# Substitutions in a nanobody against a flavodoxin

The nanobody covered a patch of a Coriobacteriales flavodoxin made of a beta strand, a neighbouring helix and nearby loops, where charged and hydrophobic side chains lay close together. All structures and effects on binding described here were computed predictions, not measurements.

Target sequence: MAKALVAYFSASGTTKRVAKRLAKAAGADLFRIEPEVPYTSADLNWRDRQSRTTKEKNDHSIRLALKGAVLDVSGYDVVYVGFPIWWYTSPNIVNTFLESADFSGKTIVPFATSGGNNAAASSCDLTPSAPGAQGEPGVFLNGATDARLVKLVQQYA

Starting nanobody: QVQLVESGGGLVQAGGSLRLSCAASGRTLSDYPVAWFRQAPGKEREFVAAVLRLGGTAYADSVKGRFTISRDNAKNTVFLQMNSLKPEDTAVYYCAANEFVLNPYDPEDYDYWGQGTQVTVSS

Predicted complex (target, then binder):
């Protein structure tokens, strides 16, 4: 039986709710990816070209410090990595998480919520931050039914 | 609903080892994330180590490489093996658990707590 982890970053709670349901479907451990410096409402203002998230979107080399302890992922076979899509891409904190541990030999399944679609989710390429991992196409899970989550889990069981 | 009891504390010389146990009654720990926290006099309670249900582990930087958390489901017990102990490891050690934990390092994620066991490391 594949041991699964659902790791997720959530700003508004949408990704958190999907991540919890996915973890239940997969029988997975759950881990919240959290920046040491939390995002504020001003940080999340996409209309402000000087906001923190706008600057981060425009420079994908930015790495944010993680809050708390680093998780040892050595015992997991499949890692679902969840995030909201911001301007058709993944938040840089997700890259920090993937670079914090060795994911070689593991299957990485990105899933996305909020301001995107399947095309944006599938174009999120996290593999540079997880060398040696088997990167899978990302899936968009807004409004996903429990049946759809079960099918996704069965694909990687 | 679940009661946690720590044991294995005591006095030890610097460089020595201790093994703490966290045993549960009423419910099994096999489905629970479990963590160890510690509190020295006059300081805030701080995270030490956690083990998730499927075996994922996390450690505070100050103990990484010296402490090992493990789970023995047959004994319904979680252990903290503490090696290379230092005087700054002196504290009351608490085990904590919850059915559902998002941030294993955050004491607010844990609803069930033991009474604590004293660890004293002499120089």
């Amino acid at each position: 039986m594949a041991k699964a982890l659902v790791a997720y970053f959530s700003a508004s709670g949408t990704t958190k709710r999907v991540a919890k349901r996915l973890a239940k479907a997969a029988g997975a451990d759950l881990f919240r990816i959290e920046p040491e410096v939390p995002y504020t409402s001003a940080d999340l203002n996409w209309r402000d070209r000087q906001s923190r998230t706008t600057k981060e979107k425009n420079d994908h080399s930015i790495r944010l410090a993680l809050k708390g302890a680093v998780l040892d992922v050595s015992g997991y076979d499949v890692v679902y990595v969840g995030f909201p899509i911001w301007w058709y891409t993944s938040p840089n904190i997700v890259n920090t998480f993937l670079e914090s541990a060795d994911f070689s030999g593991k299957t990485i399944v990105p899933f996305a919520t909020s301001g995107g679609n399947n095309a944006a989710a599938s174009s999120c390429d996290l593999t540079p931050s997880a060398p040696g991992a088997q990167g899978e196409p990302g899936v968009f899970l807004n409004g996903a039914t429990d049946a759809r989550l079960v099918k996704l889990v069965q694909q990687y069981a | 609903q679940v009661q946690l009891v720590e044991s294995g504390g005591g006095l030890v010389q610097a460089g020595g080892s201790l093994r703490l146990s966290c045993a549960a009654s009423g419910r099994t720990l096999s489905d629970y994330p479990v963590a160890w926290f510690r509190q020295a006099p006059g300081k805030e309670r701080e995270f030490v180590a956690a083990v998730l249900r499927l075996g994922g582990t996390a450690y505070a930087d100050s103990v990484k490489g010296r402490f090992t958390i493990s789970r023995d489901n047959a004994k319904n017990t979680v252990f903290l093996q503490m090696n290379s102990l230092k005087p700054e490891d002196t504290a009351v050690y608490y085990c904590a658990a919850n059915e559902f934990v998002l941030n294993p390092y955050d004491p607010e994620d844990y609803d069930y707590w033991g009474q604590g066991t004293q660890v004293t490391v002499s120089s």

Residues were numbered sequentially along each chain, not by an antibody scheme. Each candidate carried one nanobody substitution and was compared with the working design, the best up to that point.

## Leucine 102 to tyrosine

Leu102, in the nanobody's CDR3 loop, touched target Lys16 and Leu30 and shared a backbone hydrogen bond with Arg32. Tyrosine was predicted to improve binding and was kept. It preserved those contacts and reached target Tyr8, while nanobody Phe100 gained contact with target Lys24. The ring probably filled the site more completely.

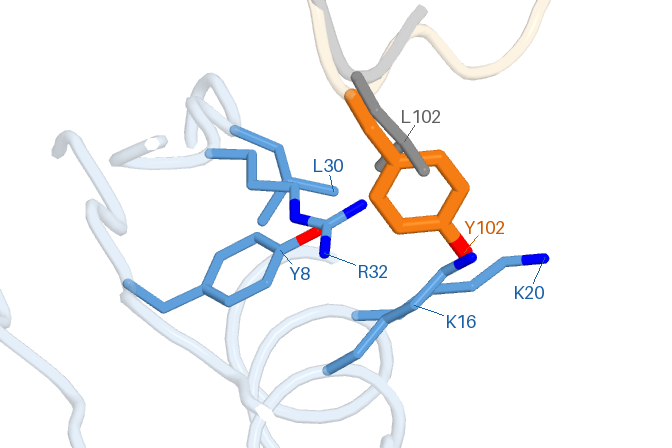
Leucine 102 (gray) to tyrosine (orange), with target Tyr8, Lys16, Leu30 and Arg32 in blue. These views use one predicted model apiece and draw its polar contacts as dashes; some don't hold up in repeat predictions, and the text doesn't count them.

## Glycine 56 to serine

In CDR2, the backbone of Gly56 hydrogen-bonded to target Tyr76. With serine, predicted binding was reduced, so glycine stayed. Serine bonded to target Tyr76 and the Asp72 backbone, but nanobody Arg53 lost its bond to target Gly27. Adding a side chain may have displaced the loop.

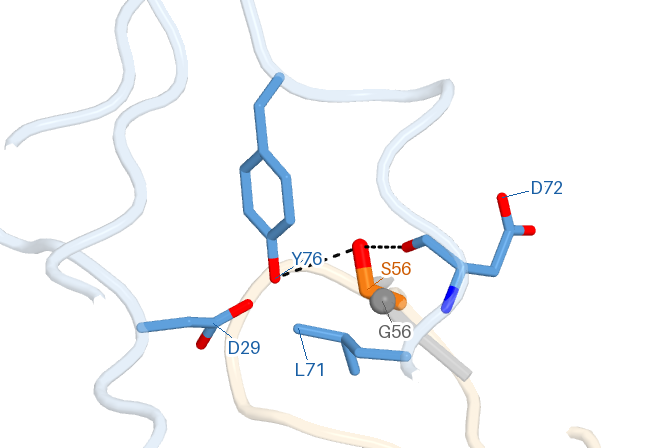
Glycine 56 to serine, with target Asp72 and Tyr76.

## Proline 104 to lysine

Pro104 in CDR3 rested against target Phe31. The lysine candidate was a far poorer predicted binder and was dropped. It could not be placed reliably, leaving its contacts unknown. Proline may have both stiffened the loop and offered the aromatic ring a nonpolar face.

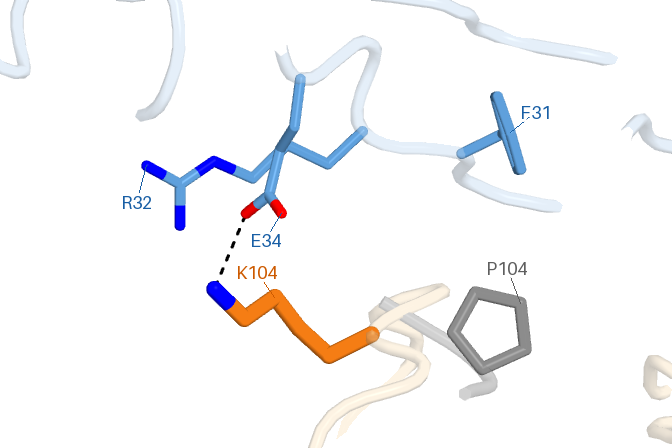
Proline 104 to lysine, with target Phe31, Arg32 and Glu34.

## Leucine 54 to serine

Leu54 in CDR2 lay against target Lys3, Ala28, Asp29 and Tyr76, its backbone bonded to Asp29. Serine was predicted to impair binding severely and was rejected. Hydrogen bonds formed with Lys3 and Asp29, but the packing vanished and nanobody Phe47, Arg53 and Gly56 lost contacts. Polar bonds apparently could not replace leucine's bulk.

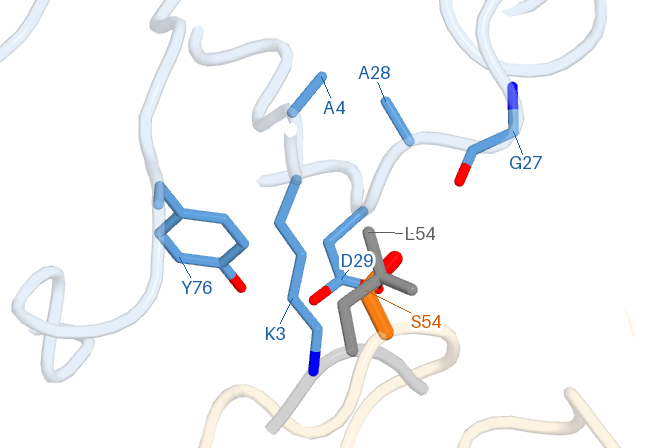
Leucine 54 to serine, with target Lys3, Ala28, Asp29 and Tyr76.

## Tyrosine 102 to tryptophan

Tyr102 contacted target Tyr8, Lys16 and Leu30. With tryptophan the modelled interaction got much weaker, and tyrosine remained. The larger ring touched target Lys20 instead of Tyr8, although the backbone bond to Arg32 held. It was perhaps too broad to sit as tyrosine had.

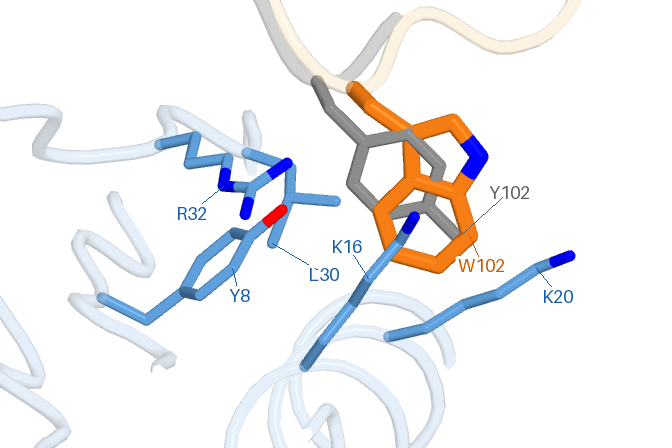
Tyrosine 102 to tryptophan, with target Tyr8, Lys16, Lys20 and Leu30.

## Arginine 53 to histidine

Arg53 in CDR2 bonded through its side chain to the target's Gly27 backbone, and through its own backbone to Asp29. Histidine was predicted to be very damaging and was discarded. Only the Asp29 bond survived at this position, and nanobody contacts shifted at Gly56, Ala58, Tyr102 and Tyr105. Histidine probably lacked arginine's reach.

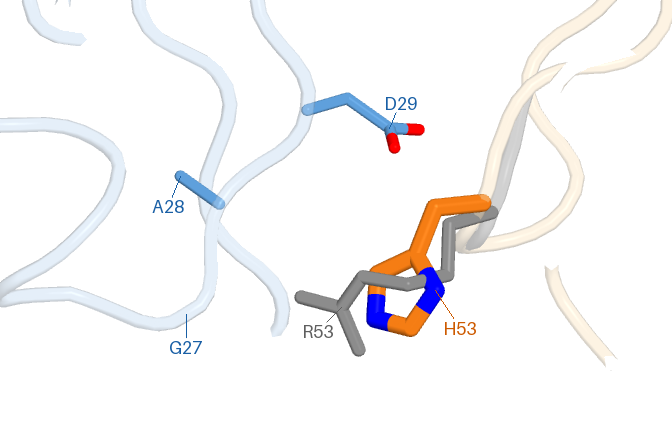
Arginine 53 to histidine, with target Gly27, Ala28 and Asp29.

## Phenylalanine 100 to leucine

Phe100 in CDR3 leaned on target Lys20 and Lys24. Leucine gave a better predicted binder, which became the working design. It touched only Lys20, so the contacts did not explain the gain. A smaller hydrophobic group may have fitted more easily beside the helix.

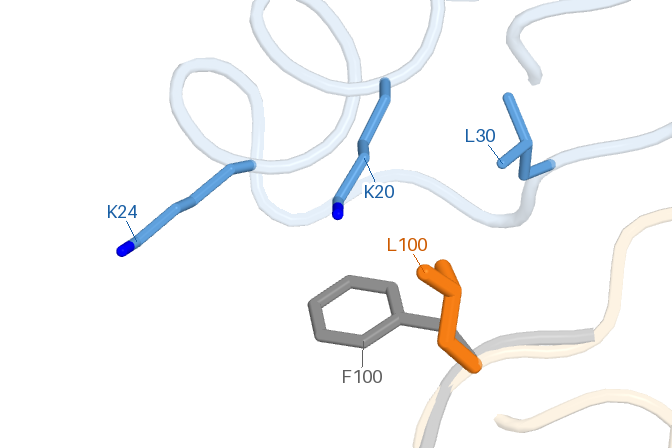
Phenylalanine 100 to leucine, with target Lys20, Lys24 and Leu30.

## Leucine 52 to isoleucine

Leu52 in CDR2 sat against target Asp29 and Leu71. Predicted binding was greatly reduced with isoleucine, so leucine stayed. Isoleucine touched the same residues, but nanobody Leu54 lost target Lys3, and nanobody Asn103 lost its bond to target Glu34. Branching nearer the backbone may have altered how the nanobody sat.

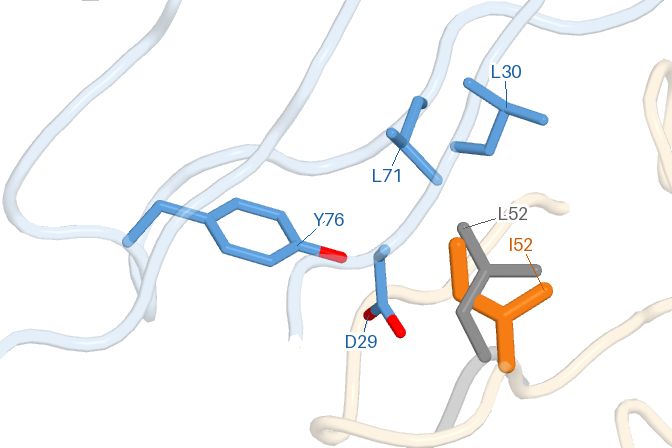
Leucine 52 to isoleucine, with target Asp29 and Leu71.

## Tyrosine 102 to arginine

The Tyr102 ring lay among target Tyr8, Lys16 and Leu30. Arginine was predicted to impair binding and was not kept. It retained Leu30 and the backbone bond to target Arg32, but lost the other packing and brought positive charge near Lys16 and Arg32, probably causing repulsion.

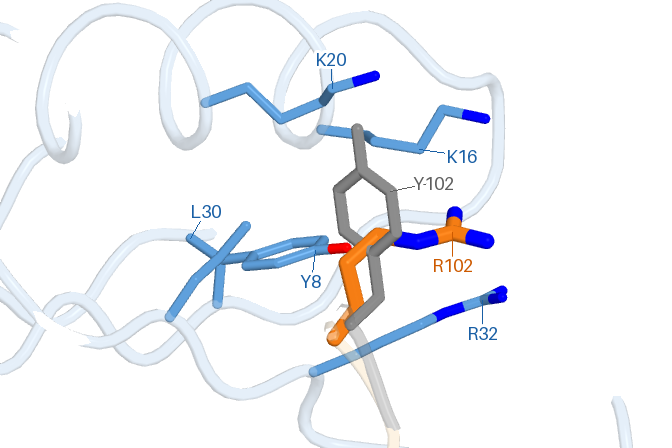
Tyrosine 102 to arginine, with target Tyr8, Lys16, Leu30 and Arg32.

## Tyrosine 105 to phenylalanine

Tyr105 in CDR3 touched target Phe31, Lys67 and Gly68 and hydrogen-bonded to Glu34 and the Lys67 backbone. With phenylalanine, predicted binding was essentially unchanged, and tyrosine was retained. The ring still met Phe31 and Gly68 without those bonds, suggesting that the hydroxyl contributed little.

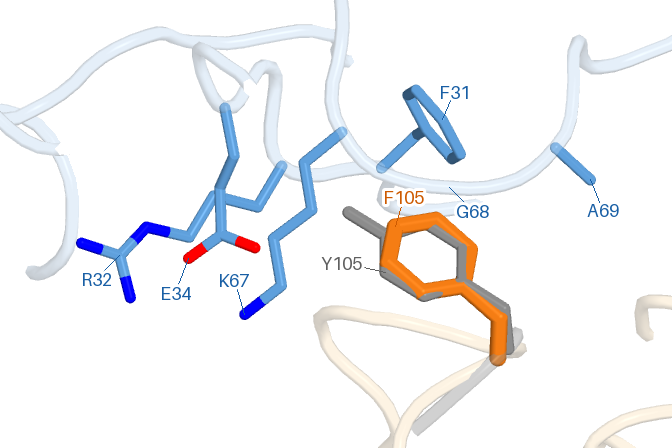
Tyrosine 105 to phenylalanine, with target Phe31, Glu34, Lys67 and Gly68.

## Leucine 54 to alanine

Leu54 nestled among target Lys3, Ala28, Asp29 and Tyr76. Alanine made the modelled interaction far weaker and was set aside. Its backbone bonded to Lys3 and Asp29, but the packing was gone. As with serine, nanobody Arg53 and Gly56 lost bonds, implying that leucine also steadied its neighbours.

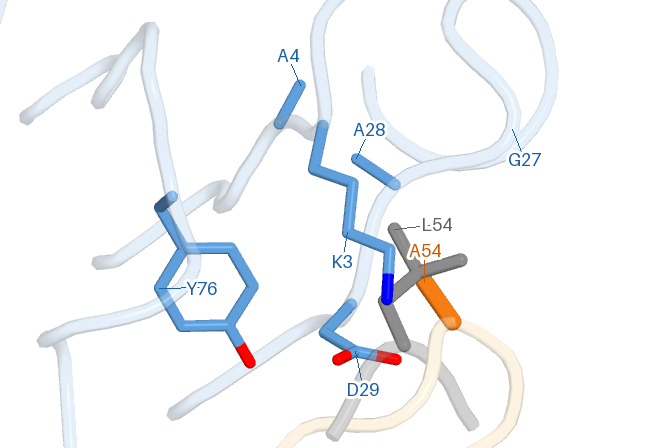
Leucine 54 to alanine, with target Lys3, Ala28, Asp29 and Tyr76.

## Asparagine 103 to serine

Asn103 in CDR3 touched target Arg32 and hydrogen-bonded to its backbone and to Glu34. Serine was predicted to be advantageous and entered the working design. Only the Glu34 bond remained, so the contacts offered no clear explanation. A smaller residue may have eased crowding.

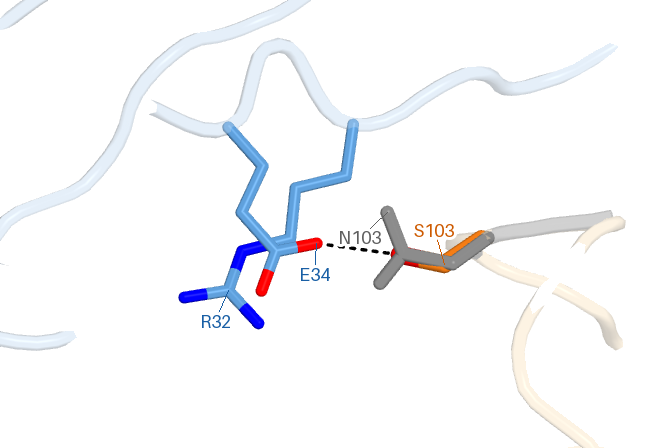
Asparagine 103 to serine, with target Arg32 and Glu34.

## Serine 103 to alanine

The Ser103 hydroxyl bonded to target Glu34. Alanine was predicted to be tolerated without real gain, so serine stayed. Alanine lost that bond but touched target Arg32, which also formed a salt bridge with nanobody Asp106. Either these contacts compensated, or small size mattered more than the hydroxyl.

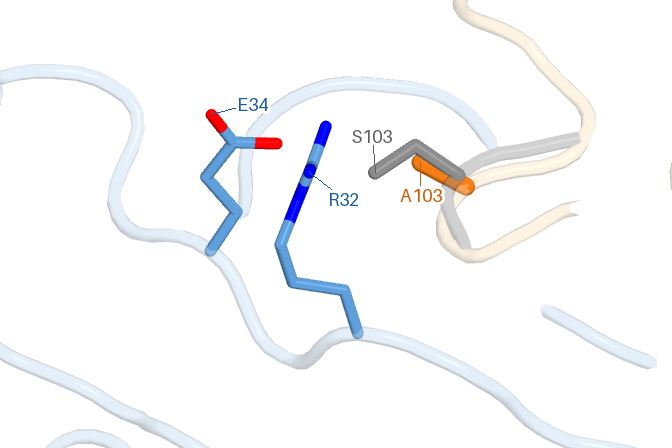
Serine 103 to alanine, with target Arg32 and Glu34.

## Leucine 52 to tryptophan

Leu52 contacted target Asp29 and Leu71. The tryptophan candidate was a much poorer predicted binder and was dropped. It added contact with target Phe31 and a bond to the Leu30 backbone, but nanobody Arg53 lost its Asp29 bond and nanobody Tyr105 lost Phe31. The bulky ring probably displaced other parts of the interface.

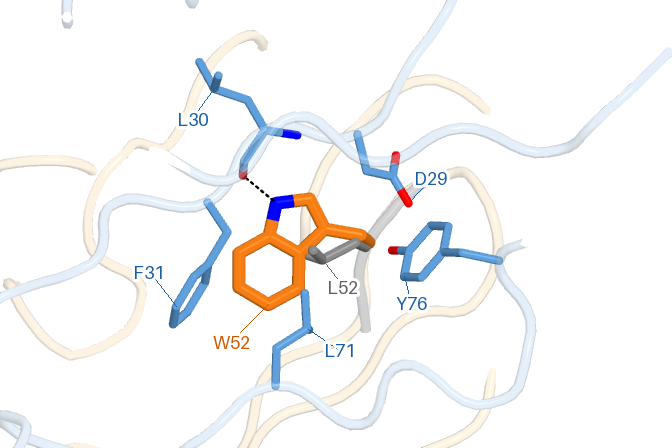
Leucine 52 to tryptophan, with target Asp29, Leu30, Phe31 and Leu71.

## Tyrosine 105 to aspartate

Tyr105 now lay against target Phe31, Lys67 and Gly68 and bonded to Glu34. Aspartate left predicted binding about the same, and the working design kept tyrosine. Aspartate touched target Gly68 and Ala69 and bonded to the Ala69 backbone, which may have offset losing the ring.

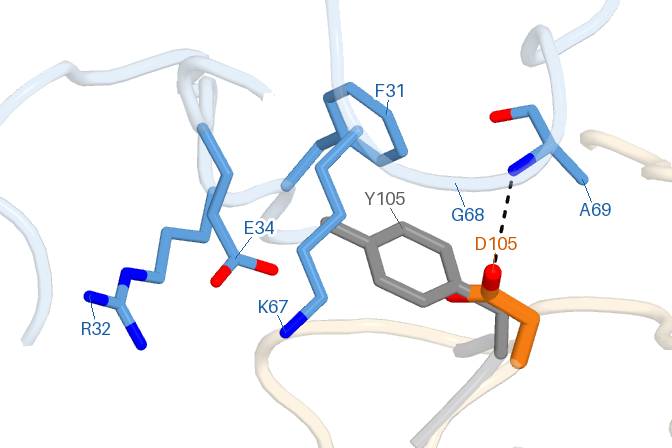
Tyrosine 105 to aspartate, with target Phe31, Glu34, Gly68 and Ala69.

## Tyrosine 105 to arginine

Tyr105 still linked target Phe31 and Glu34 with Lys67 and Gly68. Arginine was predicted to impair binding greatly and was rejected. It formed a salt bridge with Glu34, bonded to the Lys67 backbone and touched Lys67 and Gly68. Losing Phe31 was no sufficient explanation, since aspartate had lost it too. Positive charge beside Lys67 may have been costly.

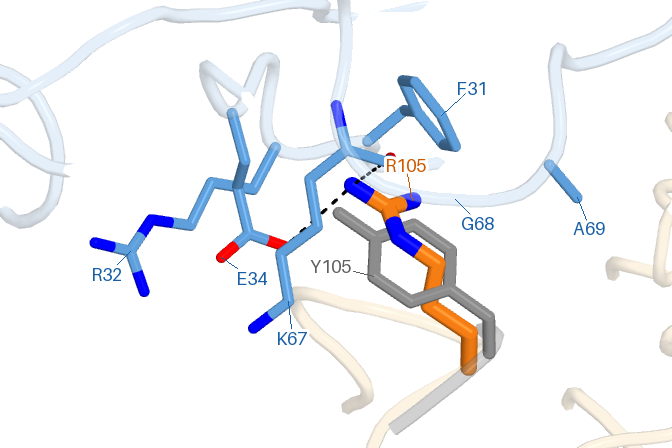
Tyrosine 105 to arginine, with target Phe31, Glu34, Lys67 and Gly68.

## The final design and the target's preferences

The best design combined leucine 102 to tyrosine, phenylalanine 100 to leucine and asparagine 103 to serine. It was a far better predicted binder than the start, with a confidently modelled interface.

Final nanobody: QVQLVESGGGLVQAGGSLRLSCAASGRTLSDYPVAWFRQAPGKEREFVAAVLRLGGTAYADSVKGRFTISRDNAKNTVFLQMNSLKPEDTAVYYCAANELVYSPYDPEDYDYWGQGTQVTVSS

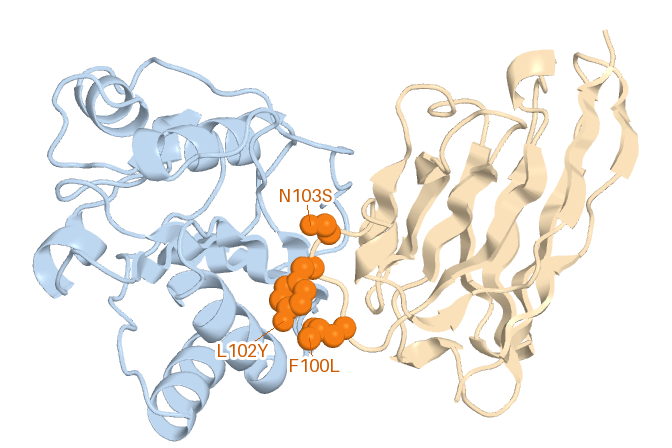
The final complex, with the target pale blue, the nanobody pale orange and the substituted side chains as orange spheres.

CDR2 and CDR3 carried the interface, centred on the target strand from Asp29 to Arg32. In CDR2, the predictions favored leucine's particular shape at 52, arginine's long reach at 53, hydrophobic bulk at 54 and glycine at 56. In CDR3, they favored leucine at 100, tyrosine at 102, a small residue at 103 and proline at 104, while 105 accepted tyrosine, phenylalanine or aspartate.

The predictions disfavored shrinking Leu54, isoleucine at 52, tryptophan at 52 or 102, and the positive side chains tried at 102, 104 and 105, on a surface already bearing target Lys16, Arg32 and Lys67. Suitable size and charge appeared to matter more than added hydrogen bonds.